# Tuning a minibinder against a bacterial DUF1569 protein

The target is a bacterial DUF1569 domain-containing protein: MKSLFDPEAHREIKSRLKQLRADDKPAWGRMSAGQMVWHCQFPLKIAIKNKDVRMRTNPLLLWFFKKSLYNDRLWRKNLPTAPGAKATEPRDFDAEFPVLIDLVDACHALKDRKVWNPHPMFGELTPEQWGKMQYKHLDHHLRQFGK

The starting design is a 72-residue minibinder: HDYFDEEEFQKLKKAFKEYRQQLIYYRDNIIPESAEDENGDTVQEQKDLYNFLIEELEEAYAILKEEHKLSQ

Computed backbone of the complex, before any changes:
Amino acid sequence: MKSLFDPEAHREIKSRLKQLRADDKPAWGRMSAGQMVWHCQFPLKIAIKNKDVRMRTNPLLLWFFKKSLYNDRLWRKNLPTAPGAKATEPRDFDAEFPVLIDLVDACHALKDRKVWNPHPMFGELTPEQWGKMQYKHLDHHLRQFGK
Amino acid sequence: HDYFDEEEFQKLKKAFKEYRQQLIYYRDNIIPESAEDENGDTVQEQKDLYNFLIEELEEAYAILKEEHKLSQ
């Protein structure tokens, strides 16, 4: 599985992102290209900001999420999307795209970070798991838009 | 091995509901708008993060339900 911390994977993701157009249509779901580009910023911001969230998560839930990092279950097409996140706000692709590119570069630069706070959903992750998760999320939405 | 028995499913279902409630509580009780958190995030940026996490959690729960159905 590729990692966003790998130079080739980083170049691949940026190349695929640069093929996006504001009027691209998704192959599944209801996101606009602007909404997808905005949505993709959050996993990157979580890693970059490295917040110590201090939320208590049930160990069984953490196990389920970590298991999902190693299979394609979370990345299946046509999964339901929560109304609050997917549909309510238009997003300006031209404004959000440069932000996403900068966040991808900033996240890639974290490859040698030593102290990683727990992910709010996935809990404790190794640097390798962080990089793989970031690649997998971006790859999923790029495929969603045919890229 | 990748499937869940009924007891395991009910425990996960409860855990999903409790974590979702926790995320909603934090989203709706962010410190007043005149204050930023320790990372400089505005109230709206913090709400957006919690809304993103709630969405991801609901998608994961949809997967859990489908896996449980397949184990029937």

The binder lays two helices across a site that includes the target's Phe42, Ile46, Met55, Leu61, Phe64, Phe65 and Met121. Around these nonpolar residues sit basic ones, including Lys49, Lys51, Lys67, Arg73 and Arg76.

Every verdict on binding here, like every structure, comes from computation rather than measurement. Each step mutates the template, meaning the best design so far, and is judged against it.

## Step 1: F52R and E56D

On the binder's second helix, Phe52 nestles against the target's His39, Phe42, Pro43 and Ile46, while Glu56 touches target Met121. Mutating both gives a predicted loss, so the template stays.

Arg52 hydrogen-bonds to the His39 backbone but keeps only Phe42 as a packing partner, and Asp56 still reaches Met121. A flexible, charged chain is probably a poor substitute for a ring here.

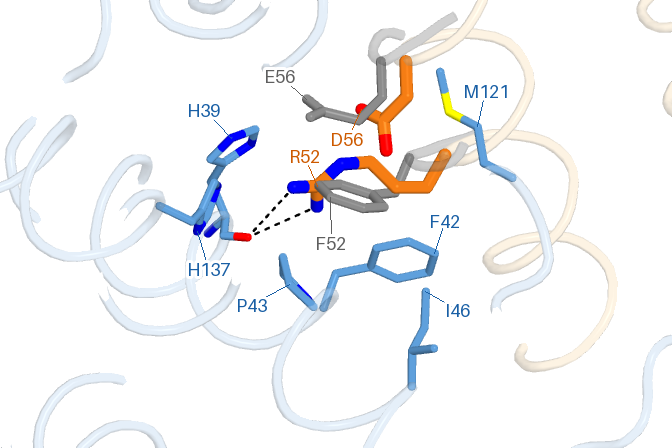
F52R and E56D near target His39, Phe42 and Met121, with old side chains gray, new ones orange and target residues blue. Each close-up shows one of several predicted models, with close polar atoms joined by dashes; the text goes by what most predictions agree on, which may be fewer bonds.

## Step 2: D2I and A15L

The binder's Asp2, in the opening loop, forms salt bridges with target Lys67 and Arg73. Ala15, on the first helix, touches target Asn58. These mutations are expected to enhance affinity, and both enter the template.

Ile2 lies against target Trp63, Phe64 and Lys67, while Leu15 adds target Leu60 and Leu61. Burying more nonpolar surface may outweigh the lost salt bridges.

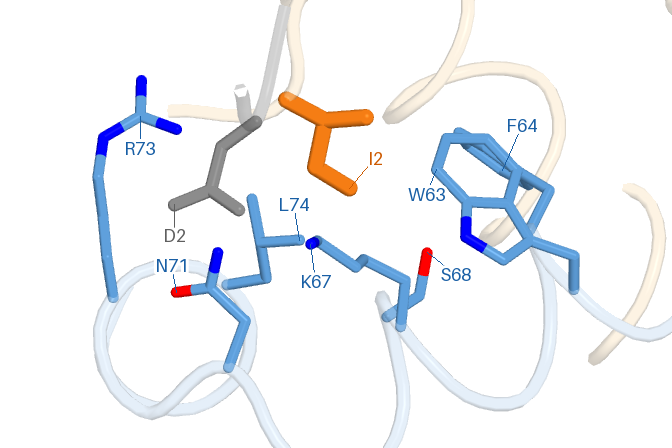
D2I beside target Trp63, Phe64, Lys67 and Arg73.

## Step 3: L15A and Y19L

L15A shortens the side chain now touching target Asn58, Leu60 and Leu61. One turn along, Tyr19 contacts target Met55, Thr57, Leu61, Phe65 and Met121, and hydrogen-bonds to the Pro120 backbone. Predicted affinity is about the same, and neither mutation is kept.

Ala15 retains Asn58 and Leu61, and Leu19 retains Leu61 and Phe65. The tyrosine's hydrogen bond appears dispensable.

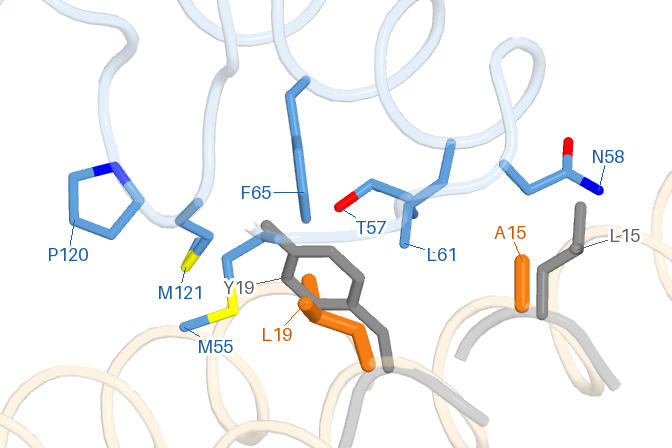
L15A and Y19L among target Asn58, Leu61, Phe65 and Pro120.

## Step 4: Y19L and E56M

The binder's well-connected Tyr19 changes again, this time with Glu56, which only grazes target His39 and Met121. Predicted affinity is lower, and the pair is dropped.

Met56 reaches target Met121 and Phe122, but Leu19 touches only Leu61 and Phe65, and binder Gln22 loses its hold on target Met55 and Arg56. Those losses may contribute, as may removing the glutamate.

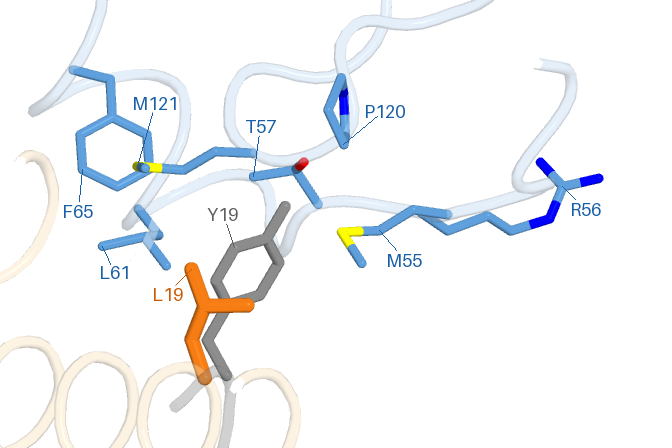
Y19L with target Met55, Arg56, Leu61 and Phe65.

## Step 5: F52Y and L64A

Binder Phe52 covers the patch around target Phe42, and binder Leu64, late in the second helix, touches target Phe64. The prediction hardly moves, leaving the template as it is.

Tyr52 keeps all of the old ring's partners, and Ala64 still meets Phe64. This suggests that either aromatic ring serves at 52 and that position 64 needs little bulk.

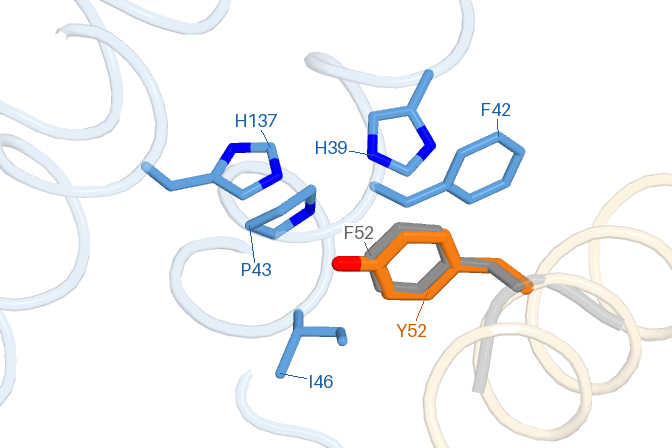
F52Y against target His39, Phe42, Pro43 and Ile46.

## Step 6: E59F and A60F

On the second helix, Glu59 just brushes target Ala82, and Ala60 touches target Phe65. Making both phenylalanine brings a predicted gain and a new template.

Phe59 meets target Trp75 and Leu79, while Phe60 spreads across target Phe65, Ser68, Met121 and Phe122. The rings likely cover nonpolar surface that was underused, although their contributions cannot be separated.

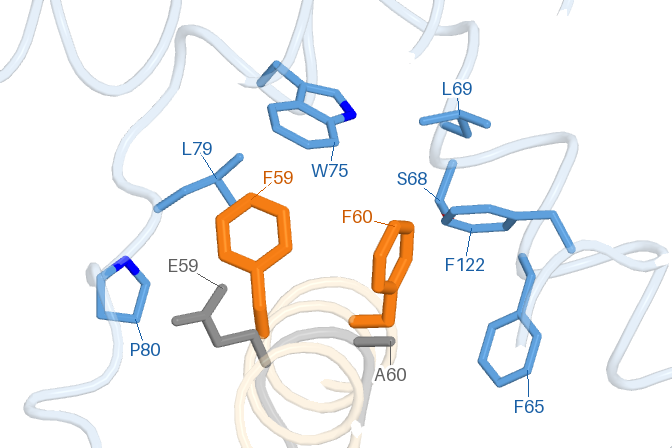
E59F and A60F among target Phe65, Trp75, Leu79 and Phe122.

## Step 7: Q22W and I63V

Gln22, on the first helix, touches target Met55 and hydrogen-bonds to the Arg56 backbone. Ile63, on the second, contacts target Phe64, Ser68, Leu74 and Leu79. The pair is expected to reduce affinity and is set aside.

Trp22 rests on Arg56 without the hydrogen bond, Val63 misses Ser68, and binder Tyr26 releases target Arg54 and Met55. A looser grip on that loop is one plausible cause.

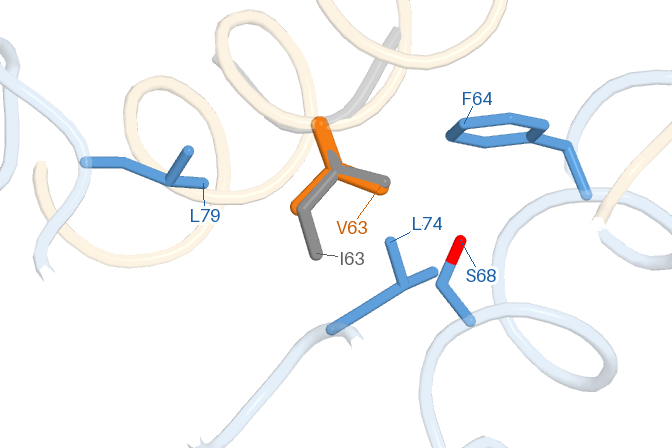
I63V with target Phe64, Ser68, Leu74 and Leu79.

## Step 8: N51D, F52L and L64Y

Along the second helix, Asn51 has no steady partner, Phe52 covers the target's Phe42 patch, and Leu64 touches target Phe64. The result is a large predicted loss, and nothing carries forward.

Leu52 holds only Phe42, Asp51 skims target Lys86, and Tyr64 stays on Phe64, while binder Phe16 loses target Phe64 and Phe65. Removing the ring at 52 probably hurts, and the bulkier Tyr64 may disturb its neighbors.

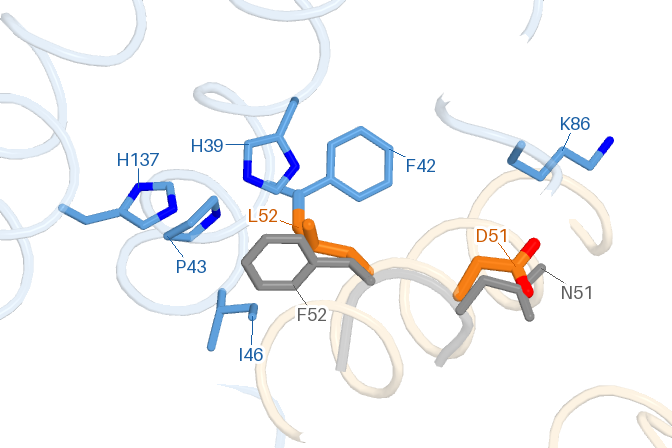
N51D and F52L near target His39, Phe42, Ile46 and Lys86.

## Step 9: Y19L, Y26R and E55S

Binder Tyr19 still bonds to the target's Pro120 backbone. Further up the first helix, Tyr26 touches target Met55 and bonds to the Arg54 backbone, while Glu55, on the second, touches target Gly84. Predicted affinity is higher, and all three mutations join the template.

Arg26 bonds to the backbones of both target Val53 and Arg54. Leu19 contacts target Met55, Leu61, Phe65 and Met121, and Ser55 makes only glancing contact. Binder Glu33 and Glu66 gain salt bridges to target Lys51 and Arg76, respectively. Since Y19L brings no predicted gain in its earlier pairings, the other mutations likely matter.

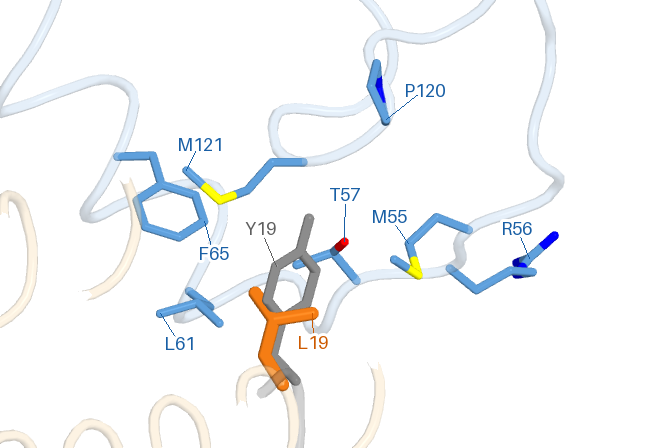
Y19L amid target Met55, Leu61, Phe65 and Met121.

## Step 10: Q44E and L57S

On the second helix, Gln44 grazes target Lys86, and Leu57 lies against target Phe65 and Met121. The change is predicted to be neutral, so the template stands.

Glu44 forms a salt bridge with Lys86, while Ser57 scarcely reaches Met121. The effects may cancel, or both may be small.

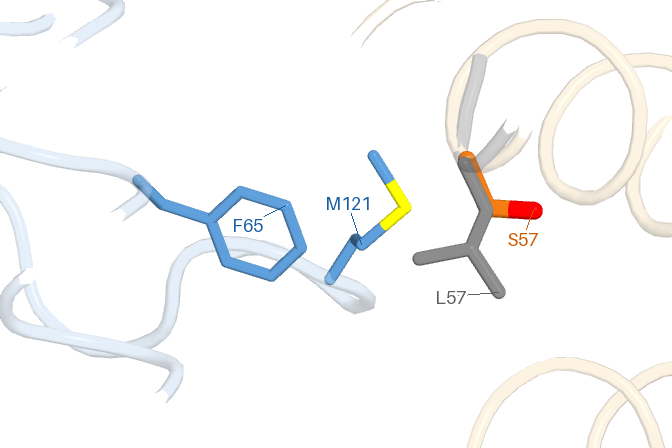
L57S beside target Phe65 and Met121.

## Step 11: H1E, N51I and L64V

The binder's His1 hydrogen-bonds to target Arg73, Asn51 brushes target Pro83, and Leu64 touches target Phe64. A predicted loss rules this set out.

Glu1 touches Arg73 without that bond, Ile51 finds no steady partner, and Val64 keeps Phe64. Binder Ile2 also slips off target Trp63 and Phe64, so the cost may lie partly in the opening loop.

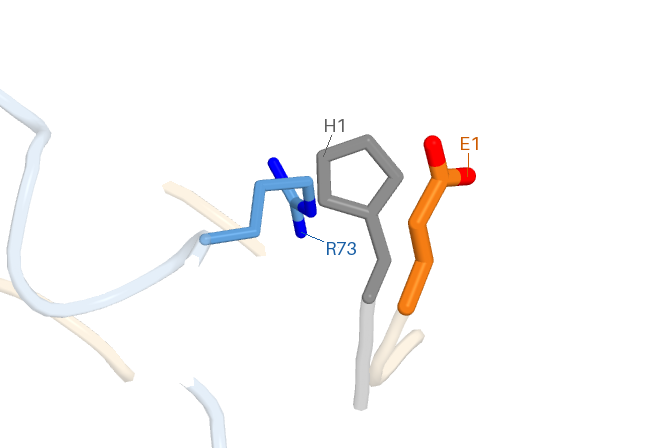
H1E next to target Arg73.

## Step 12: F4S and L57F

Phe4, in the opening loop, touches target Phe64, and Leu57 spans target Phe65 and Met121. These mutations are expected to reduce affinity, and neither is retained.

Ser4 has no steady contact, Phe57 only skims Met121, and the salt bridges from binder Glu33 and Glu66 disappear. The loop may need a nonpolar residue at 4, or the ring may fit poorly at 57.

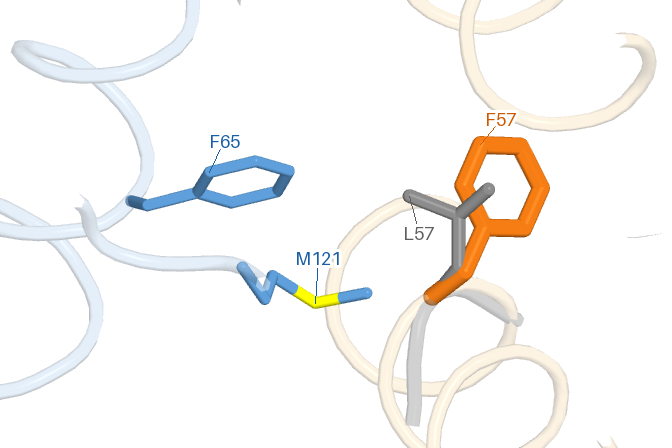
L57F beside target Phe65 and Met121.

## Step 13: F16I, L57I and E58L

Phe16, on the first helix, sits against target Leu61, Phe64 and Phe65. Binder Leu57 shares Phe65, and Glu58 grazes target Pro80. Predicted affinity falls, and the template holds.

Ile16 keeps only Leu61, Ile57 touches only target Met121, and Leu58 picks up target Pro83. Withdrawing from the target's two phenylalanines is the likely cost.

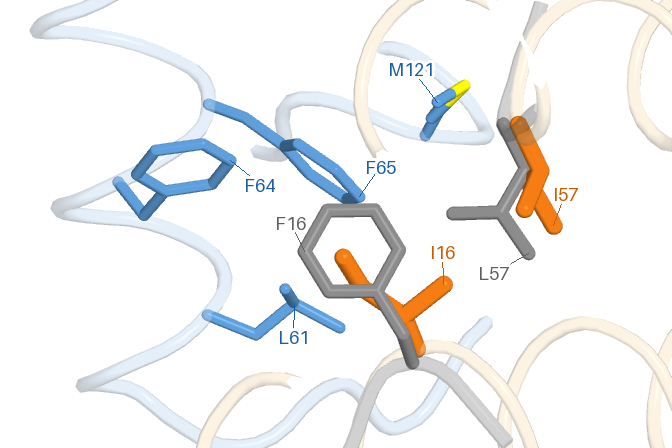
F16I and L57I with target Leu61, Phe64, Phe65 and Met121.

## Step 14: D41F and D48V

Asp41, in the loop between the binder's helices, forms salt bridges with target Lys49 and Lys51. Asp48, on the second helix, touches target Phe42. Replacing both acids yields a predicted loss, so they stay.

Phe41 lies along both lysines, and Val48 adds target Trp38. Other binder acids form new bridges to the lysines, but apparently these do not make up for the charges removed.

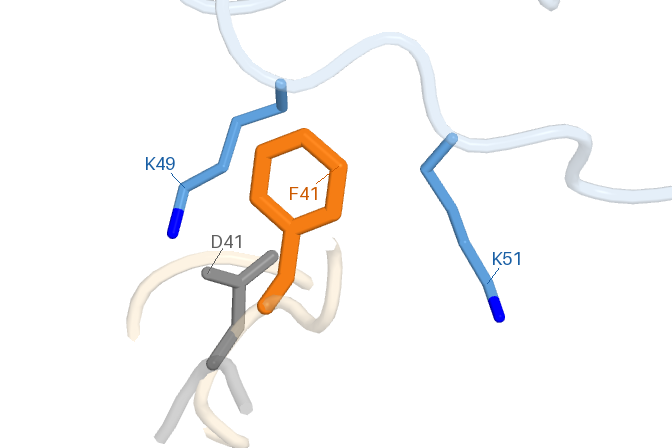
D41F near target Lys49 and Lys51.

## Step 15: F4L and F59Y

Binder Phe4 touches target Phe64, and Phe59 now contacts target Trp75, Leu79 and His140. Predicted affinity is essentially unchanged, as is the template.

Leu4 just reaches Phe64. Tyr59 keeps Trp75 and Leu79, trading His140 for a hydrogen bond to the target's Arg76 backbone. Either ring seems to suit position 59.

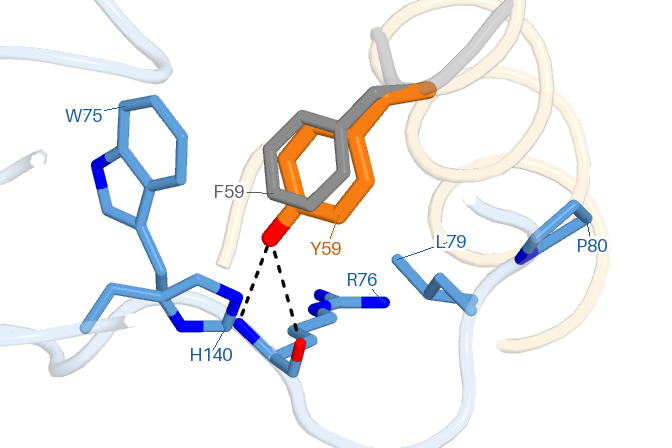
F59Y among target Trp75, Arg76, Leu79 and His140.

## Step 16: L19V, D48S and I63K

Binder Leu19 contacts target Met55, Leu61, Phe65 and Met121. Asp48 touches target Phe42, and Ile63 meets target Phe64, Ser68 and Leu79. Predicted affinity is far lower, and the set is discarded.

Val19 reaches only Leu61, Ser48 adds target Trp38, and Lys63 leaves Phe64 and Ser68 to lie by target Leu74 and Leu79. Shrinking one hydrophobic residue and charging another probably undermines the nonpolar center of the interface.

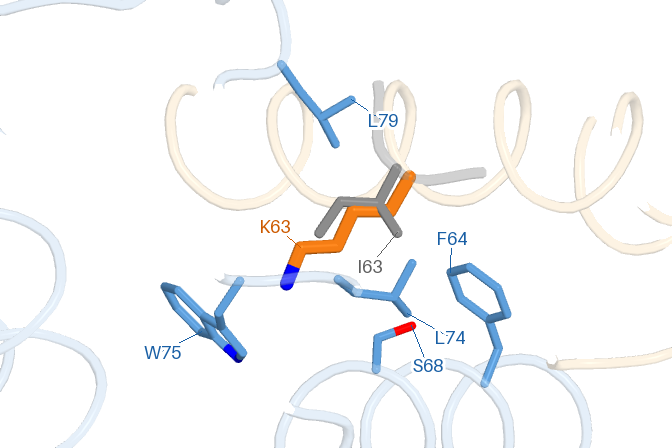
I63K with target Phe64, Ser68, Leu74 and Leu79.

## Step 17: Y3I, R26Q and E66Y

In the binder, Tyr3 grazes target Trp63, Arg26 bonds to the target backbone at Val53 and Arg54, and Glu66 pairs with target Arg76. The trio registers a predicted loss and is not adopted.

Ile3 brushes target Phe64, Gln26 merely skims target Met55, and Tyr66 swaps the salt bridge for a hydrogen bond. Giving up those polar anchors likely explains the result.

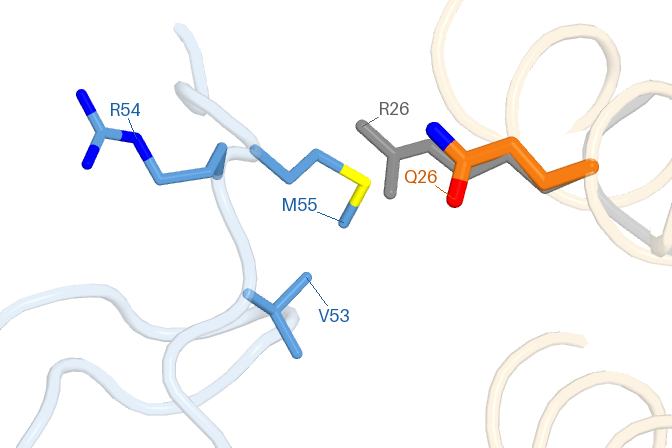
R26Q beside target Val53, Arg54 and Met55.

## Step 18: F16R, R26N and E45I

Binder Phe16 rests on target Leu61, Phe64 and Phe65, Arg26 holds the target's Val53 and Arg54 backbone, and Glu45, on the second helix, grazes target Lys49. This set is expected to reduce affinity sharply, so the template remains.

Arg16 and Ile45 have no steady partners, Asn26 hardly reaches target Met55, and binder Lys11 and Leu12 lose contacts too. Placing a charge against a hydrophobic patch may loosen the first helix, compounding the lost backbone bonds.

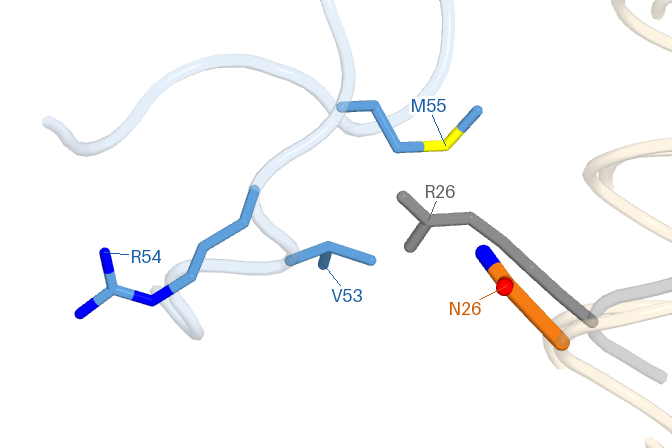
R26N beside target Val53, Arg54 and Met55.

## The final design

The best design comes from step 9 and carries D2I, A15L, Y19L, Y26R, E55S, E59F and A60F. Its predicted affinity is far higher than the starting design's, and its interface is modelled with confidence.

Its sequence is: HIYFDEEEFQKLKKLFKELRQQLIYRRDNIIPESAEDENGDTVQEQKDLYNFLISELEFFYAILKEEHKLSQ

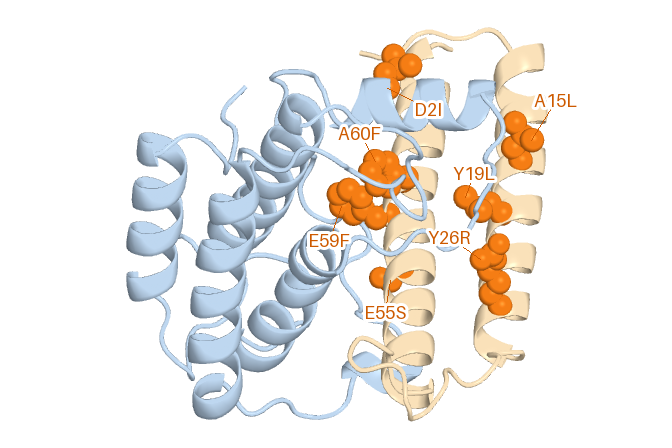
The final complex, with the target pale blue, the binder pale orange and side chains that differ from the start as orange spheres.

## What this target wants

Because the mutations come in groups, preferences at single positions are inferences. The predictions favor broad hydrophobic coverage around the target's Leu61, Phe64 and Phe65, supplied by binder Ile2, Phe16, Leu19, Phe60 and Ile63. They also favor phenylalanine or tyrosine at binder position 52, facing target Phe42, and at 59, facing target Trp75 and Leu79.

At the rim, they favor arginine at binder position 26 to reach the target's backbone, and acids at 41 and 66 to meet its lysines and Arg76. Small residues appear tolerable at 57 and 64.

The changes to avoid, judging by the predicted losses, are positive charges at binder positions 16, 52 and 63, non-aromatic replacements at 16 and 52, valine at 19 or 63, and shorter amides in place of Arg26.